Researcher: The target is 8-oxo-dGTP diphosphatase from Micrococcales.

Target sequence: MPATIHVVAAVITRGDGILACRRNADREAGGLWEFPGGKAEAGESSAEALVREICEELGVGIHVGGLLHRGTTEVNGRLVDLECRWATLVDAAPVSSTDHDGIRWFRRDELRDVDWPEPDQPTVELLIEGAQPPVG

Starting minibinder: SDEERARELKKLNGEAGILYLEAVKAMKRYGVKIDADELFEFFLAIVKNEGAEEKKESLLKKISEQKVSSKSKRRVQNFIRFAYRILRQ

Modeller: All structures and binding effects here are computed, not measured.

Researcher: Does changing the binder's glutamate 3 to arginine and arginine 75 to lysine leave affinity intact?

Modeller: Yes, predicted affinity is about the same, so the starting sequence remains the working design. Position 3 makes no steady contact either way. Lys75 gives up salt bridges to target Glu53, Glu56 and Glu57, but still pairs with Asp99 and rests against Glu56 and Thr98, which may be enough.

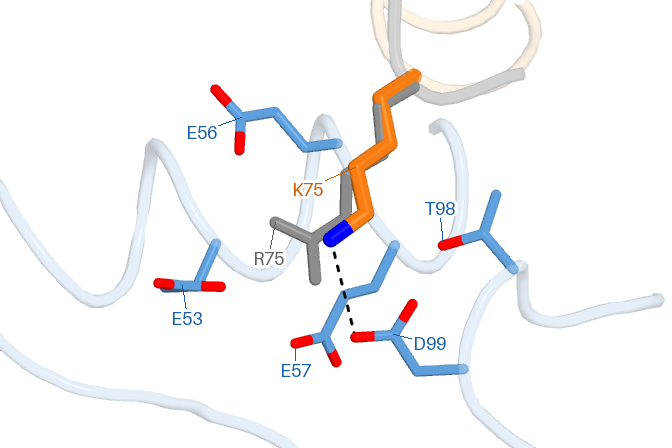
Arginine 75 to lysine near target Glu56, Thr98 and Asp99, with the old side chain gray, the new orange and target residues blue. In every panel, a dashed line is a polar contact in that particular model; the text follows the consensus of the predictions, so the two can differ.

Researcher: What's the verdict on phenylalanine 79 to tyrosine with phenylalanine 82 to glutamine?

Modeller: Unfavourable, with far weaker predicted binding. Both original rings lie against target Cys55, and ring 82 also covers Val60 and Gly61. The mutant cannot be placed reliably, perhaps because polar groups suit this largely nonpolar patch poorly.

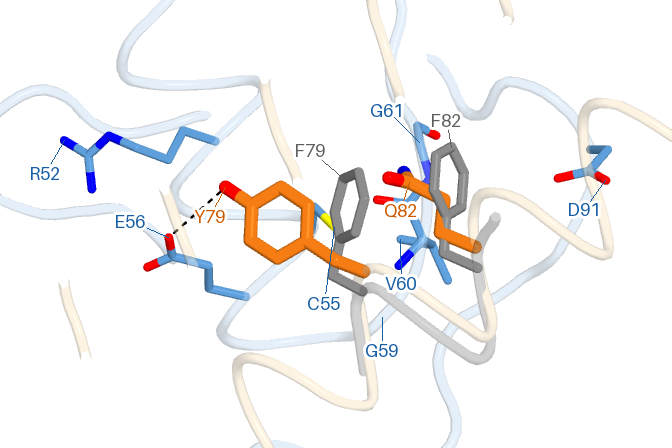
Phenylalanine 79 to tyrosine and phenylalanine 82 to glutamine near target Cys55 and Val60.

Researcher: Do alanine 26 to leucine, arginine 74 to glutamate, phenylalanine 82 to aspartate and arginine 85 to glutamine do anything to binding?

Modeller: Yes, they are predicted to weaken it greatly, leaving its geometry uncertain. Originally, binder Ala26 grazes target Glu56, binder Arg74 touches Thr98, and binder Arg85 pairs with Asp91. Removing two positive charges and adding two negative ones probably works against this acidic surface.

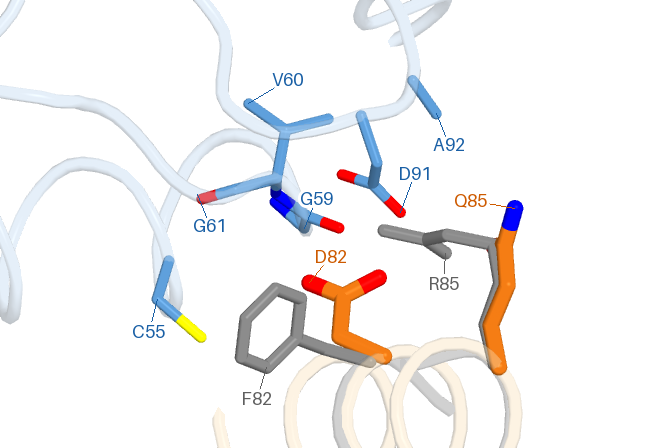
Phenylalanine 82 to aspartate and arginine 85 to glutamine, overlaid on the working design's pose near target Cys55 and Asp91.

Researcher: Rate arginine 29 to proline plus phenylalanine 82 to asparagine as positive, negative or null for affinity.

Modeller: Strongly negative in the prediction, with no dependable complex. Binder Arg29 normally forms salt bridges with target Glu41 and Glu56. Proline cannot, and may distort the helix, while asparagine puts an amide on the nonpolar patch. Either could be responsible.

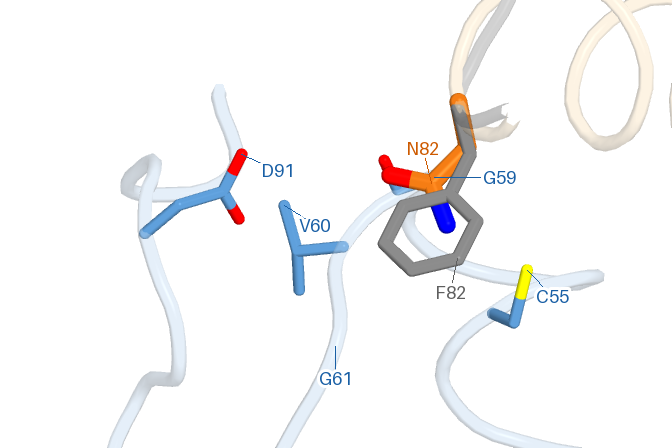
Phenylalanine 82 to asparagine, overlaid on the working design's pose near target Cys55 and Val60.

Researcher: Suppose arginine 29 to glutamate, phenylalanine 79 to isoleucine, arginine 85 to histidine and isoleucine 86 to valine were present. Would this be a poorer binder?

Modeller: Yes, a far poorer one is expected, and its placement is unresolved. Binder Glu29 might repel the target glutamates that arginine attracts. The other mutations alter side chains that meet target Cys55 and Asp91, so the cause cannot be singled out.

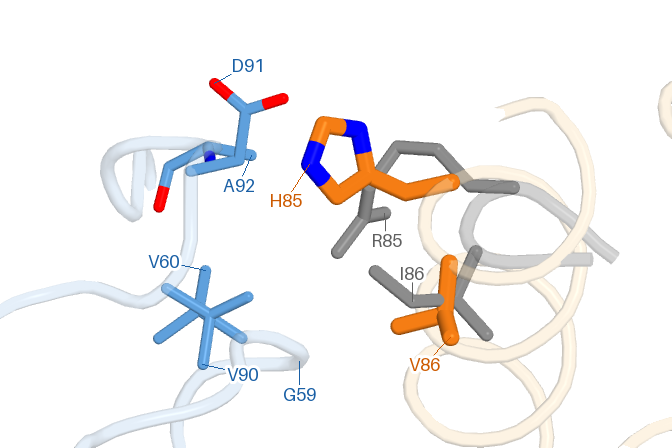
Arginine 85 to histidine and isoleucine 86 to valine near target Val90 and Asp91.

Researcher: Does affinity survive tyrosine 30 to lysine with phenylalanine 82 to asparagine?

Modeller: No, computed affinity drops sharply, and no clear binding mode emerges. Binder Tyr30 lies against target Glu56 and hydrogen-bonds to it. Losing that ring along with the one covering target Cys55 plausibly removes too much packing.

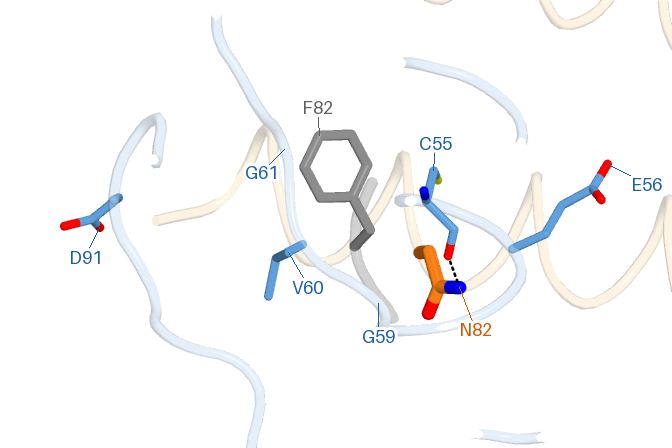
Phenylalanine 82 to asparagine near target Cys55, Val60 and Gly61.

Researcher: What's the verdict on asparagine 78 to glutamate and phenylalanine 82 to isoleucine?

Modeller: Unfavourable: modelled binding is much weaker, without a trustworthy orientation. Binder Asn78 hydrogen-bonds to the backbone of target Glu56 and sits against Gly59. Glutamate lacks the amide's hydrogen-bond donor and brings charge near target acids. Isoleucine stays nonpolar, though its shape could also matter.

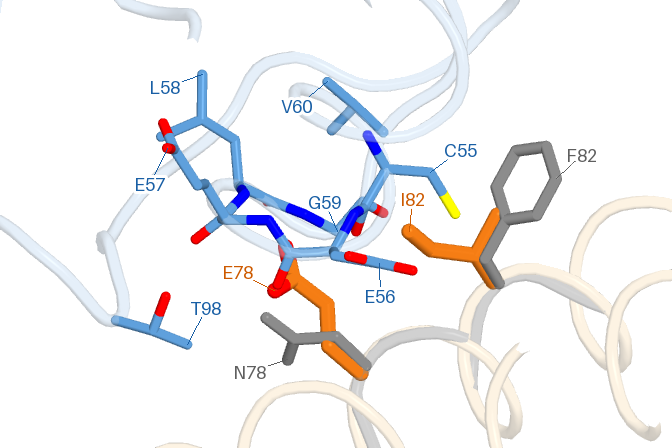
Asparagine 78 to glutamate and phenylalanine 82 to isoleucine, overlaid on the working design's pose near target Glu56 and Gly59.

Researcher: Do arginine 29 to glutamate, arginine 75 to proline, asparagine 78 to glutamine and arginine 85 to histidine affect binding at all?

Modeller: Yes, predicted binding is far weaker, and the new contacts are unclear. All three arginines form salt bridges with target acids in the working design. Their loss probably hurts, as might a proline within the helix or a longer amide at 78.

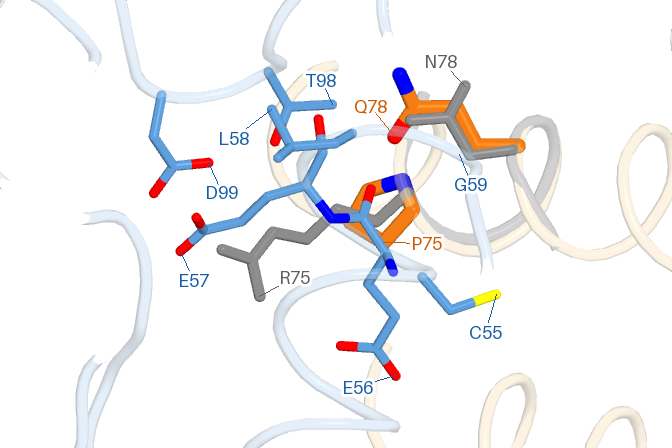
Arginine 75 to proline and asparagine 78 to glutamine, overlaid on the working design's pose near target Glu56 and Asp99.

Researcher: How would you rate arginine 75 to lysine with phenylalanine 82 to valine?

Modeller: Positive for predicted affinity, and this becomes the working design. Lys75 again keeps the bridge to target Asp99. Val82 retains target Cys55 and Val60 and touches Gly59 instead of Gly61. A compact nonpolar group may fit more comfortably here, although the valine never appears as a lone mutation.

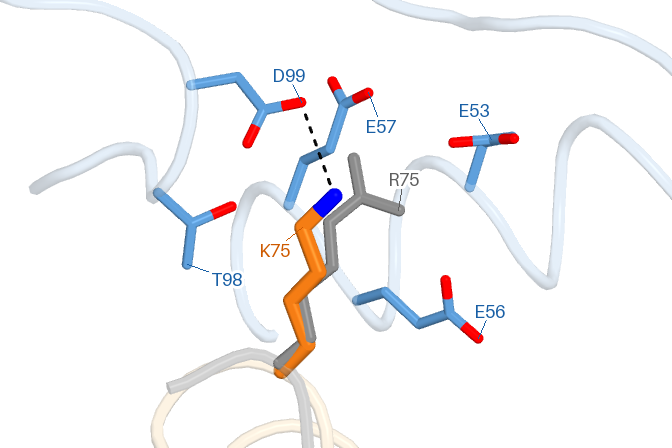
Arginine 75 to lysine near target Glu56, Thr98 and Asp99.

Researcher: Suppose glutamate 3 to arginine and glutamate 15 to tyrosine were added. Would binding be poorer?

Modeller: Yes, far poorer by prediction, with no reliable docking. Neither glutamate touches the target consistently, so the contacts do not explain this.

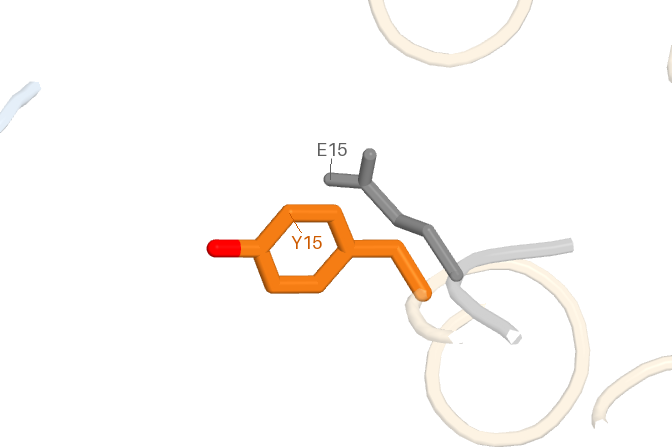
Glutamate 15 to tyrosine, with no target residue close enough to draw.

Researcher: Do tyrosine 30 to arginine, arginine 74 to serine, arginine 85 to lysine and glutamine 89 to valine leave affinity intact?

Modeller: No, expected affinity falls steeply and the complex is ill defined. Binder positions 74 and 89 only brush the target beforehand. Tyr30 and Arg85 seem to have more at stake, with hydrogen bonds to target Glu56 and the Gly59 backbone respectively, but their effects are not separated.

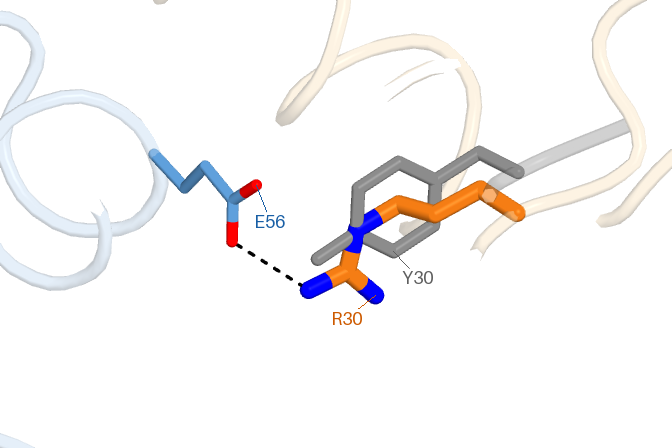
Tyrosine 30 to arginine near target Glu56.

Researcher: What's the verdict on arginine 29 to histidine with lysine 75 to tyrosine?

Modeller: Very unfavourable for predicted binding, with no settled placement. Two positive side chains become largely neutral rings, presumably sacrificing salt bridges to target Glu41, Glu56 and Asp99.

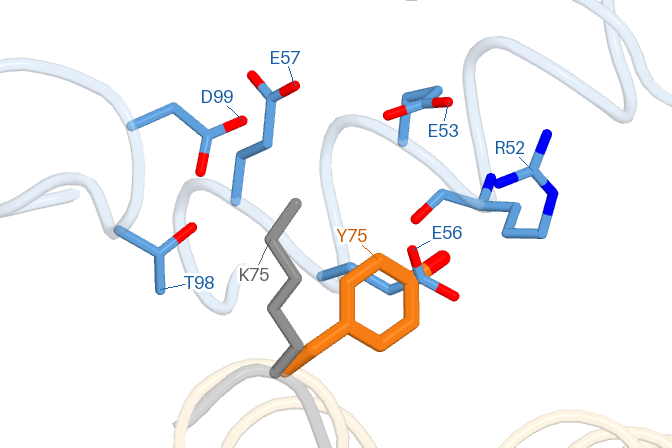
Lysine 75 to tyrosine, overlaid on the working design's pose near target Glu56 and Asp99.

Researcher: Do arginine 29 to serine, lysine 71 to glutamate, lysine 75 to arginine and arginine 85 to glycine change binding?

Modeller: Yes, they weaken it greatly in the model, which finds no convincing arrangement. Arg75 simply restores the binder's starting residue. The rest remove partners for target Glu41, Glu56, Asp91 and Asp99, and binder Glu71 may repel that last aspartate.

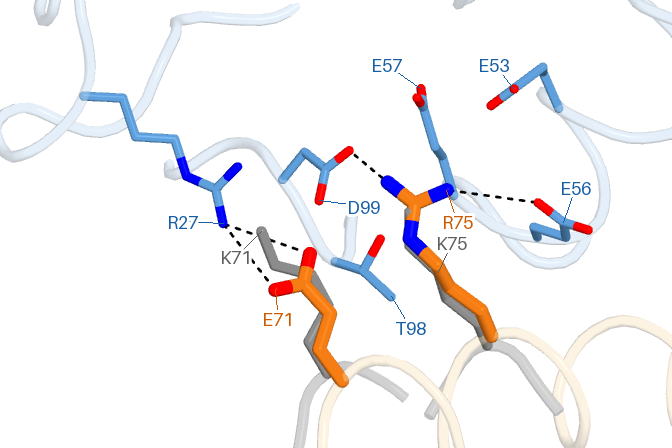
Lysine 71 to glutamate and lysine 75 to arginine near target Thr98 and Asp99.

Researcher: Rate glutamate 3 to arginine, glutamate 15 to tyrosine, lysine 25 to threonine and phenylalanine 79 to valine together.

Modeller: Positive for computed affinity, and all four enter the working design. Val79 touches target Cys55 as the ring did, while the other three have no stable contact before or after. The first two fare badly as a pair, so context seems to matter, but the contacts do not show why.

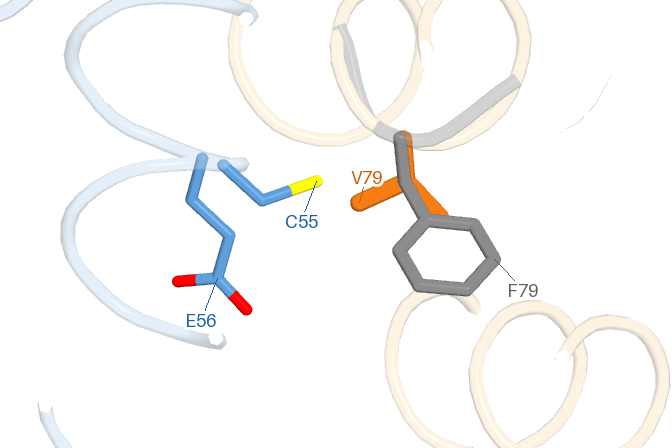
Phenylalanine 79 to valine near target Cys55 and Glu56.

Researcher: Suppose glutamate 22 to alanine and arginine 74 to lysine were present. Would the binder be poorer?

Modeller: No, it is predicted to be far better, and both are kept. Ala22 sits against target Arg52, where glutamate had no lasting contact, and Lys74 preserves the contact with target Thr98. Elsewhere, binder Arg3 gains a salt bridge to target Glu48 and a hydrogen bond to the Gly43 backbone, while binder Tyr15 hydrogen-bonds to the backbone of target Ile62. A small, uncharged residue at 22 may let this face settle closer, though either mutation could contribute.

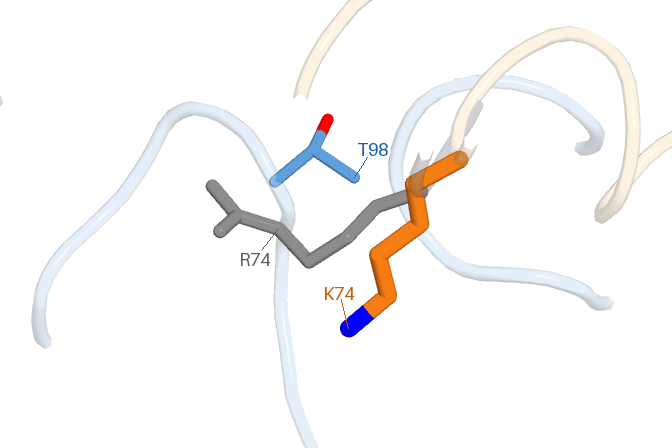
Arginine 74 to lysine near target Thr98.

Researcher: Does affinity hold with alanine 26 to leucine and arginine 29 to leucine?

Modeller: No, predicted affinity drops, so neither is kept. Leu26 reaches target Arg52 as well as Glu56. Leu29 still touches target Glu41 but loses the salt bridges to Glu41, Glu53 and Glu56, and binder Val79 loses contact with that last glutamate. New contacts, from binder Tyr15 to target Val51 and a bridge from binder Lys75 to target Glu56, apparently do not compensate.

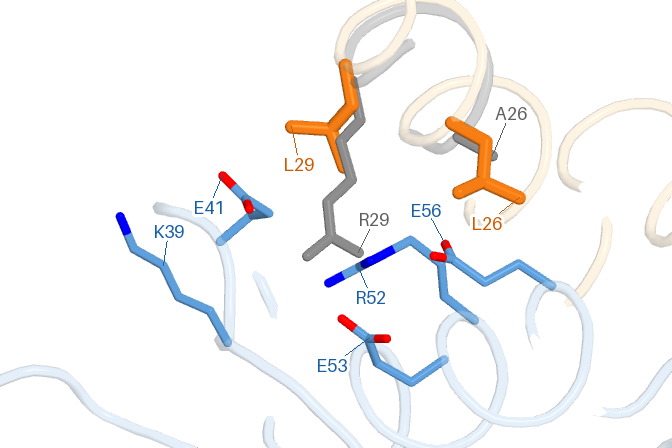
Alanine 26 to leucine and arginine 29 to leucine near target Glu41, Arg52 and Glu56.

Researcher: Which design is best overall?

Modeller: The working design with Arg3, Tyr15, Ala22, Thr25, Lys74, Lys75, Val79 and Val82. It has a confidently modelled interface and is predicted to bind far better than the start.

Final sequence: SDRERARELKKLNGYAGILYLAAVTAMKRYGVKIDADELFEFFLAIVKNEGAEEKKESLLKKISEQKVSSKSKKKVQNVIRVAYRILRQ

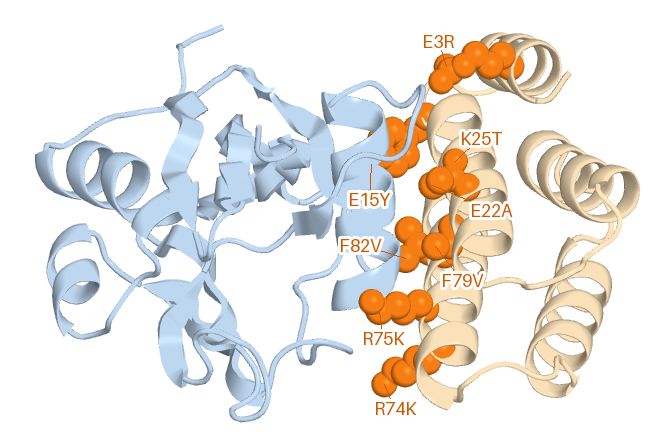
The final complex, with the target pale blue, the binder pale orange and side chains that differ from the start as orange spheres.

Researcher: What does this target want from a binder?

Modeller: The predictions favour positive side chains facing its acids: binder Arg29 at target Glu41, Glu53 and Glu56, binder Lys71 and Lys75 at Asp99, binder Arg85 at Asp91, and binder Arg3 at Glu48. Binder Tyr30 and Asn78 add hydrogen bonds to the side chain and backbone of target Glu56.

They also favour compact nonpolar residues, with valines at binder positions 79 and 82 over target Cys55 and alanine at 22 against target Arg52. Being nonpolar is no guarantee, since the mutants with isoleucine at 79 or 82 fare badly.

They disfavour removing the positive charges, adding acids or prolines along the contacting helices, and putting polar groups on the Cys55 patch. Every mutant combines mutations, so each single-position preference is an inference.